# Side-chain substitutions in a nanobody modelled against 7,8-dihydroneopterin aldolase

A phenylalanine in a surface loop of 7,8-dihydroneopterin aldolase offers its ring to several nanobody side chains at once. Beside it lie acidic helix residues and a stretch bearing histidine, tyrosine and arginine.

Target sequence: MNDKIFLEGMRFYGYHGVLEAENEIGQIFLVDIYLTLDLKDAGESDSVFETVNYADVYEDVKEIMEGTPVNLLEHLAEHIAKRINSHYNRVMETRVRITKENPPIPGHYKGVGIEITRVNQS

Starting nanobody sequence: QVQLVESGGGLVQAGGSLRLSCAASGRGVSRYNMGWFRQAPGKERESVAAILSNGRHTHYADSVKGRFTISRDNSKNTVYLQMNSLKPEDTAVYYCAAARDNGVHKPEYVHYWGQGTQVTVSS

Numbering is sequential along each chain rather than following an antibody scheme, and all substitutions are in the nanobody. Every structure and outcome here is computed, with effects judged at the predicted interface rather than measured.

Step 1. Arg27Thr/His57Asp/Arg100Ala alters all three binding loops. Arg27 (CDR1) pairs with target Glu63, and His57 (CDR2) rests on target Val48 and Phe49. Arg100 (CDR3) forms a salt bridge with target Asp60 and hydrogen bonds to His87, Tyr88 and the Asp56 backbone. As a result of these substitutions, predicted affinity is lost. Asp57 keeps the packing, but Thr27 has no stable partner and Ala100 touches only His87. The missing arginine contacts are the likely cost.

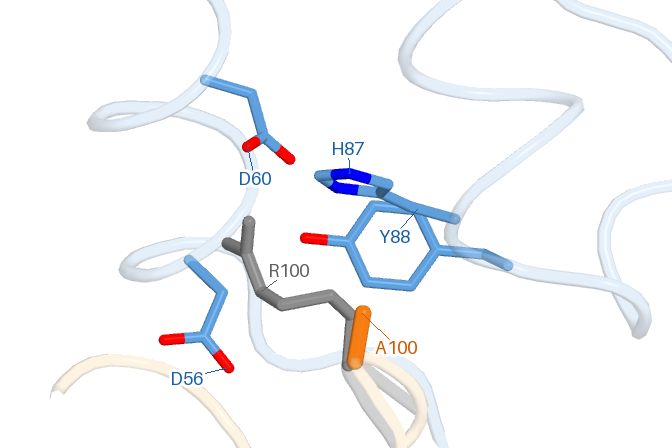
Arg100Ala near target Asp56, Asp60, His87 and Tyr88, with the old side chain gray, the new one orange and target residues blue. In every panel, a dashed line is a polar contact in that particular model; the text goes by what most predictions agree on, which may be fewer bonds.

Step 2. In Ala50Val/His59Met/Lys106Arg, CDR2 residues Ala50 and His59 respectively graze and pack against target Phe49, while Lys106 (CDR3) pairs with target Glu50. Put simply, the substitutions are predicted to make the nanobody stick more tightly, and this becomes the working design. Val50 and Met59 both meet the ring, although His57 leaves it. Arg106 bridges target Asp41 and Glu50, despite the nearby positive charge of Arg90. Better hydrophobic cover and the added salt bridge may both contribute.

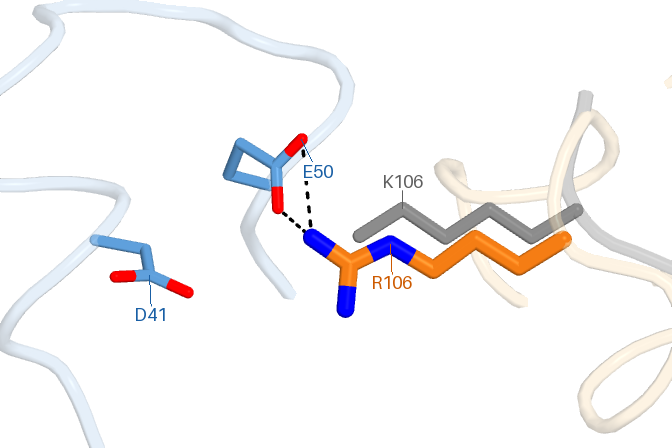
Lys106Arg with target Asp41 and Glu50.

Step 3. Arg27Asn/Arg100His/Tyr109Glu replaces the arginines paired with target Glu63 and Asp60, and a CDR3 tyrosine lying against target Asn89 and Arg90. The variant seems, in the model, to bind less strongly than the working design. His100 stays against target His87 and Tyr88, and Glu109 hydrogen-bonds to the Asn89 and Arg90 backbone. These contacts apparently cannot repay the loss of both salt bridges and of binder His111's hold on target Ser86 and His87.

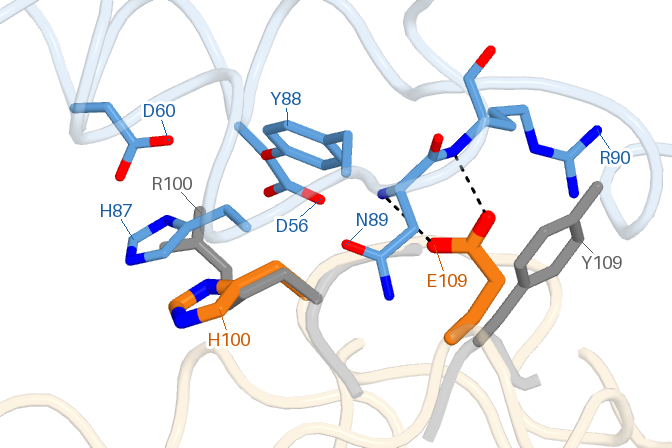
Arg100His/Tyr109Glu near target Asp60, His87, Tyr88, Asn89 and Arg90.

Step 4. Leu52Met/Asn102Ser/Glu108Arg changes a CDR2 leucine lying on target Val48 and Phe49, and two CDR3 residues. Asn102 hydrogen-bonds to the target Val48 backbone and touches Phe49, while Glu108 bonds through its own backbone to target Asn89. With these substitutions, much of the predicted affinity is lost. Met52 packs similarly and Ser102 gains backbone partners, but Arg108 only brushes Asn89, and binder Gly103 loses its backbone bond to Phe49. CDR3 may sit less well, though the contacts hardly explain so large a fall.

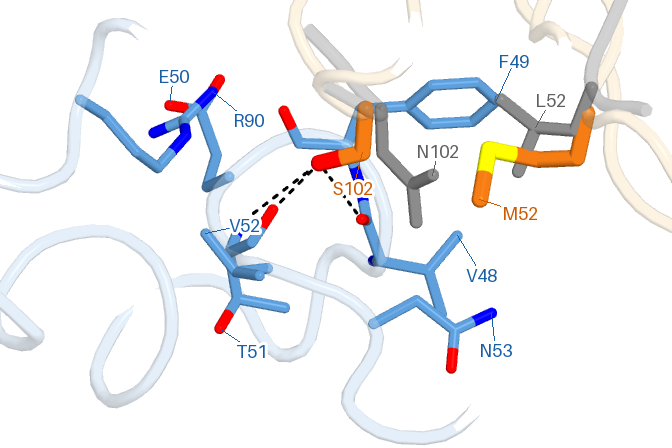
Asn102Ser/Leu52Met beside the target loop containing Val48, Phe49 and Thr51.

Step 5. Arg27Gln/Thr58Phe/Asn102Asp replaces the partner of target Glu63, a CDR2 threonine at the fringe of Phe49, and the asparagine bonded to the Val48 backbone. Put simply, the nanobody is expected to stick less tightly. Gln27 finds no lasting contact, and Phe58 remains peripheral. Asp102 loses the asparagine's contacts and lies near target Asp56. A carboxylate cannot donate a hydrogen bond as an amide can, and repulsion probably adds to the penalty.

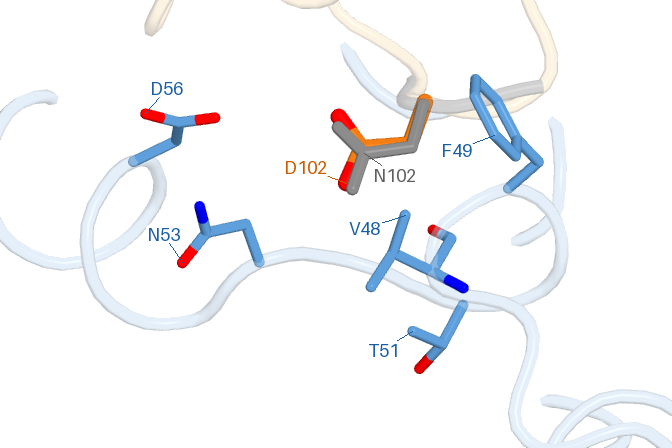
Asn102Asp near target Val48, Phe49 and Asp56.

Step 6. Arg100Ile/Asp101His/Asn102Asp rewrites consecutive CDR3 residues. Between Arg100, paired with target Asp60, and Asn102, on the Phe49 loop, Asp101 touches target Tyr88 and forms a salt bridge with Arg90. The computed result is far weaker binding than that of the working design. No reliable bound arrangement emerges, so new contacts cannot be described. Removing complementary charges and an amide together plausibly leaves the loop without an anchor.

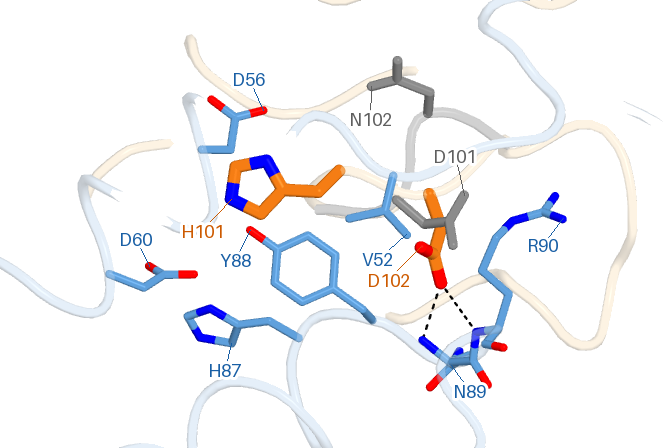
Asp101His/Asn102Asp near target Asp56, Tyr88 and Arg90.

Step 7. His57Tyr/Met59His concerns CDR2, where His57 now touches target Val48 and Met59 lies on Phe49. As a result of the pair, modelled affinity declines. Each new residue keeps the same partner, so the contacts do not explain the decline. Flexible, nonpolar methionine may suit the ring better than histidine, but Tyr57 could equally be responsible.

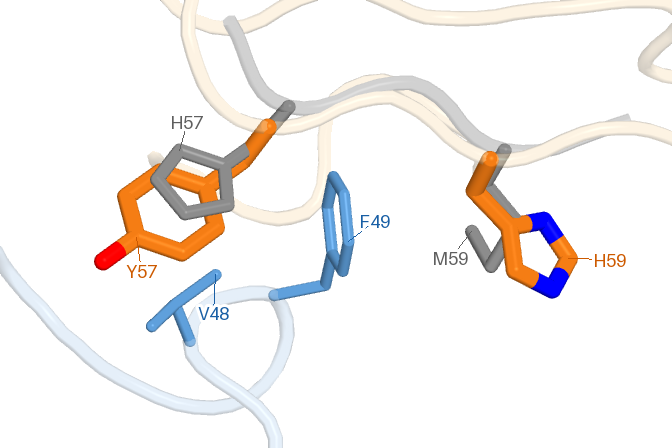
His57Tyr/Met59His with target Val48 and Phe49.

Step 8. Arg100Thr/Asn102His/Tyr109Leu changes the CDR3 residues that engage, respectively, target Asp60, His87 and Tyr88; Val48 and Phe49; and Asn89 and Arg90. In short, the nanobody is predicted to stick far less tightly. The model cannot place it with confidence, perhaps because three parts of the interface are disturbed at once.

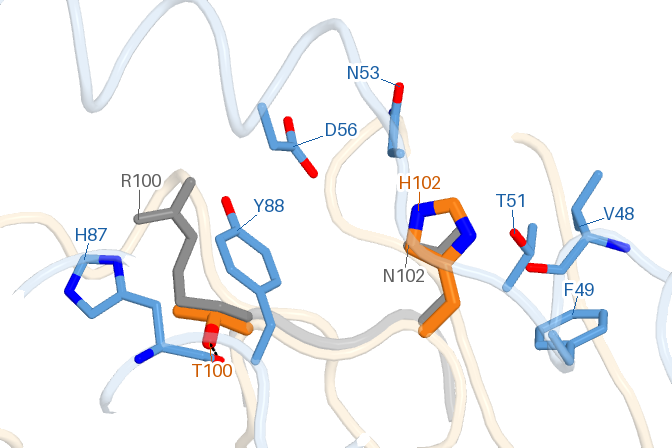
Asn102His/Arg100Thr near target Val48, Phe49, Asp56, His87 and Tyr88.

Step 9. Arg31Tyr/Arg100Gln/Tyr109Trp replaces CDR1 Arg31, which bridges target Asp60 and Glu63, along with Asp60's other partner, Arg100, and the tyrosine on Asn89 and Arg90. This variant appears in the prediction to bind less strongly than the working design. Tyr31 has no consistent contact, Gln100 retains only packing on target His87 and Tyr88, and Trp109 lies on Arg90. Leaving Asp60 without either arginine is a plausible cause.

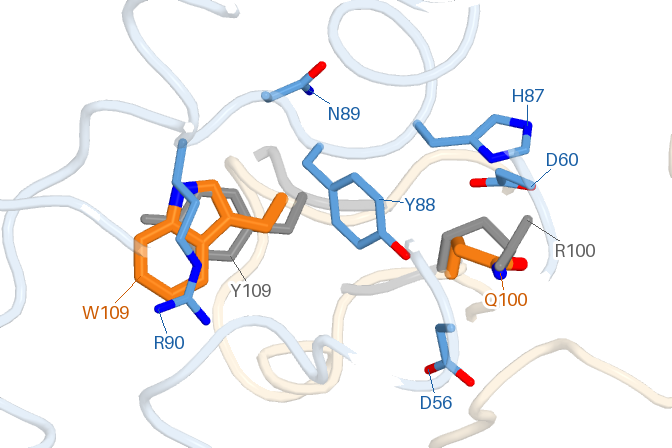
Arg100Gln/Tyr109Trp near target Asp60, His87, Tyr88 and Arg90.

Step 10. Val50Leu/Leu52Phe enlarges two CDR2 side chains that lie on target Phe49, with Leu52 also touching Val48. As a result, predicted affinity falls steeply. Both replacements keep the same partners, so no lost contact accounts for this. The space around the ring may be too tight for the combined bulk.

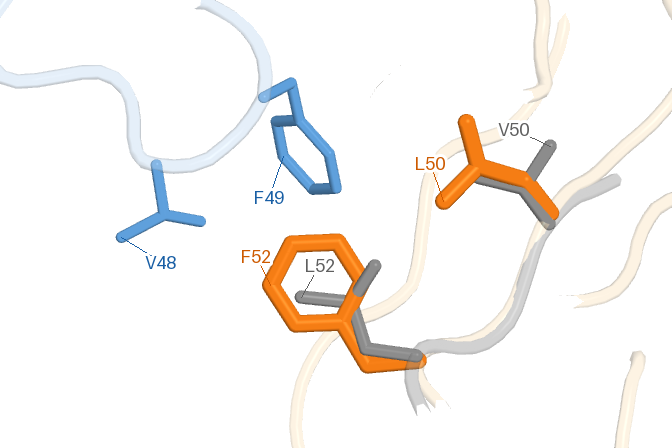
Leu52Phe/Val50Leu with target Val48 and Phe49.

Step 11. Met59Phe/Asp101Asn changes the methionine on target Phe49 and the aspartate paired with target Arg90. Put simply, the computed complex holds together much less tightly. Phe59 still meets the ring, and Asn101 touches target Tyr88 and hydrogen-bonds to Asn89, but the salt bridge is gone. Lost charge pairing and crowding at Phe49 are both credible causes.

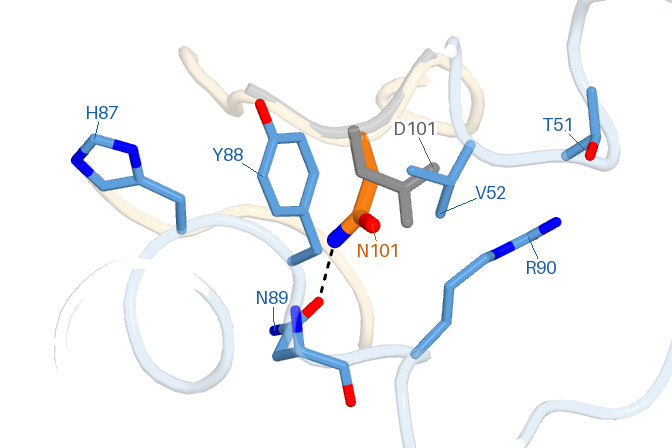
Asp101Asn near target Tyr88, Asn89 and Arg90.

Step 12. Arg31Phe/Tyr109Trp/His111Asn replaces the arginine bridging target Asp60 and Glu63, the tyrosine on Asn89 and Arg90, and a CDR3 histidine that touches target His87 and bonds to the Ser86 backbone. It seems from the model that the variant binds more strongly, and it becomes the working design. Phe31 has no steady partner, Trp109 lies on Arg90, and Asn111 bonds to the His87 backbone. Binder His57 returns to target Phe49 and His105 bonds to target Glu50, although a few other contacts lapse. The broad indole may suit arginine's flat guanidinium group. Step 9 also had Trp109 and an aromatic residue at 31, suggesting that retaining Arg100, adding Asn111, or both make the difference.

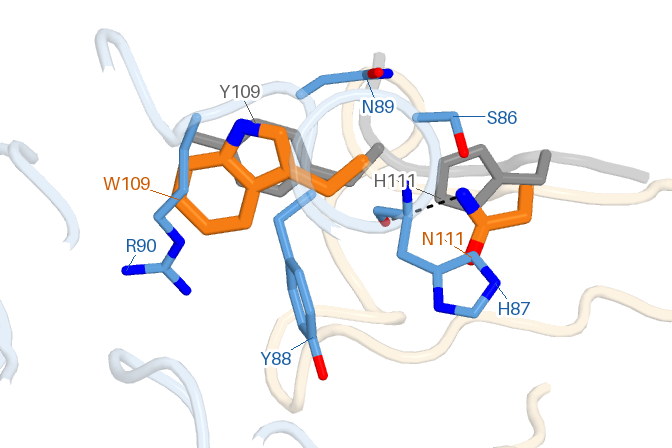
His111Asn/Tyr109Trp with target Ser86, His87, Asn89 and Arg90.

Step 13. His57Tyr/Arg100Gln/Asn102Ser alters two residues touching target Val48 and Phe49, plus the arginine now solely responsible for the salt bridge to Asp60. These substitutions bring a large loss of predicted affinity. Tyr57 touches only Val48, Ser102 merely skims the target loop, and Gln100 offers Asp60 a neutral hydrogen bond. The Phe49 cluster and the charged anchor probably weaken together.

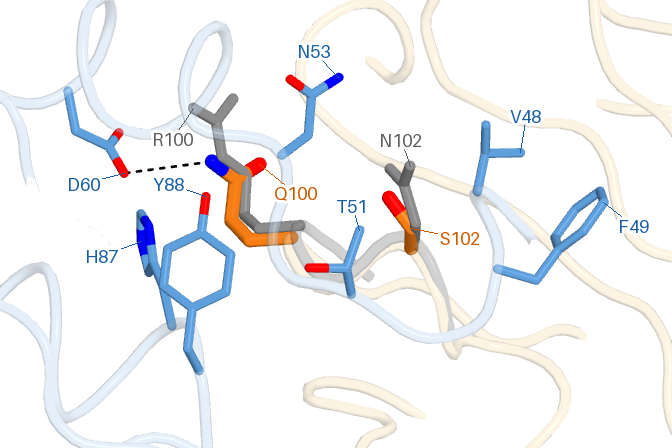
Arg100Gln/Asn102Ser near target Val48, Phe49, Asp60, His87 and Tyr88.

Step 14. Ser53His/Arg56Gly changes two CDR2 residues: Ser53 scarcely reaches target Asp56, and binder Arg56 has no stable contact. In plain terms, the nanobody is predicted to stick more tightly, and both substitutions join the working design. His53 packs against Asp56 and hydrogen-bonds to it. Binder Asn102 gains a backbone bond to target Thr51, while His57 leaves Val48. The imidazole's longer reach is the evident candidate, although Gly56, itself without a partner, may help the loop adjust.

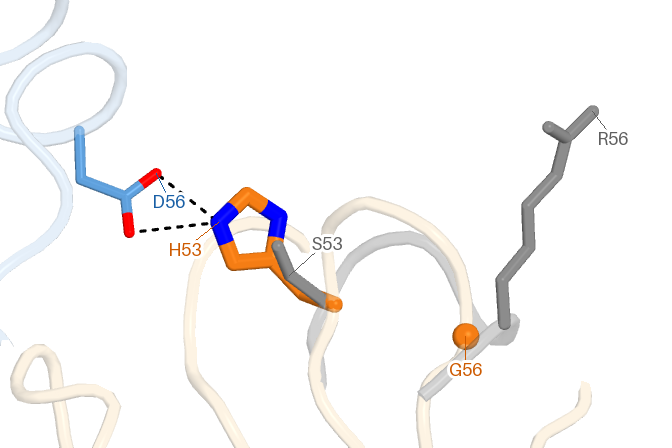
Ser53His/Arg56Gly with target Asp56.

Step 15. In Tyr32Phe/Gly103Ser/Arg106Leu, CDR1 Tyr32 grazes target His87, CDR3 Gly103 lies lightly against target Phe49, Thr51 and Arg90, and Arg106 bridges target Asp41 and Glu50. The modelled variant appears to bind far less strongly than the working design. Ser103 bonds to Arg90 and the Phe49 backbone, but Phe32 and Leu106 have no lasting partners. Binder His105 also loses its bond to Glu50, so abandoning this acidic patch is the likeliest cost.

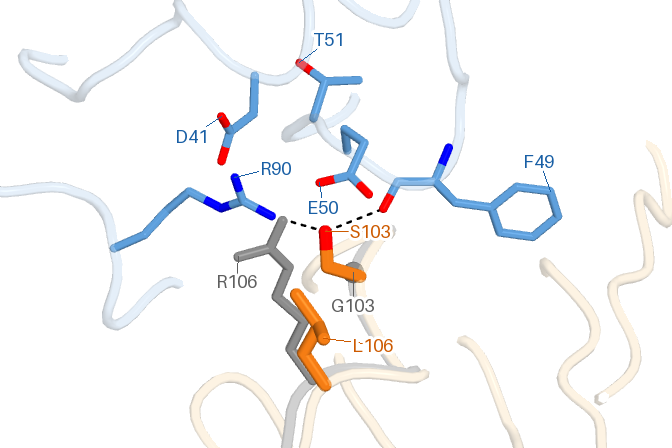
Gly103Ser/Arg106Leu near target Asp41, Phe49, Glu50 and Arg90.

The best design is that of step 14, which also carries the substitutions of steps 2 and 12. Its interface is modelled confidently, and its predicted binding is far stronger than that of the starting nanobody.

Final sequence: QVQLVESGGGLVQAGGSLRLSCAASGRGVSFYNMGWFRQAPGKERESVAVILHNGGHTMYADSVKGRFTISRDNSKNTVYLQMNSLKPEDTAVYYCAAARDNGVHRPEWVNYWGQGTQVTVSS

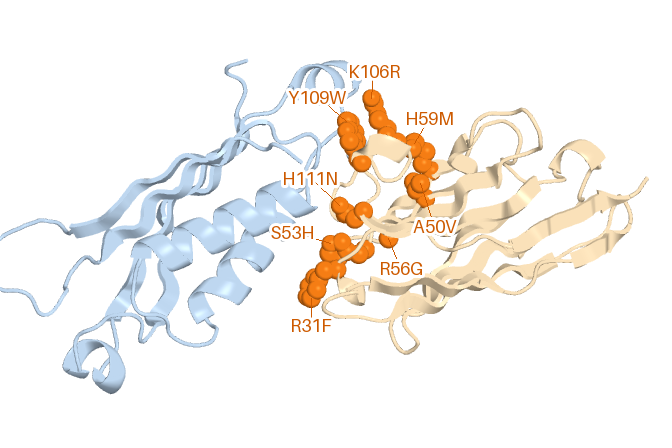
The whole final complex, with the target pale blue, the nanobody pale orange and side chains differing from the start shown as orange spheres.

The predictions favor surrounding target Phe49 with moderately sized nonpolar side chains, binder Val50, Leu52 and Met59, supported by His57. They also favor complementary charges in CDR3: Arg100 for target Asp60, Asp101 for target Arg90, and Arg106 for target Asp41 and Glu50. Binder Asn102 supplies a neutral amide to the Val48 backbone, and His53 a hydrogen bond to target Asp56. Trp109 against target Arg90 and Asn111 at the His87 backbone suit the remaining edge, whereas the salt bridges of binder Arg31 appear dispensable.

They disfavor extra bulk around Phe49, an acid at binder position 102, and loss of the charges at 100, 101 and 106. Every variant that replaces Arg100 or Asn102 is predicted to bind more weakly, although no substitution is tested alone, so each residue's share remains an inference.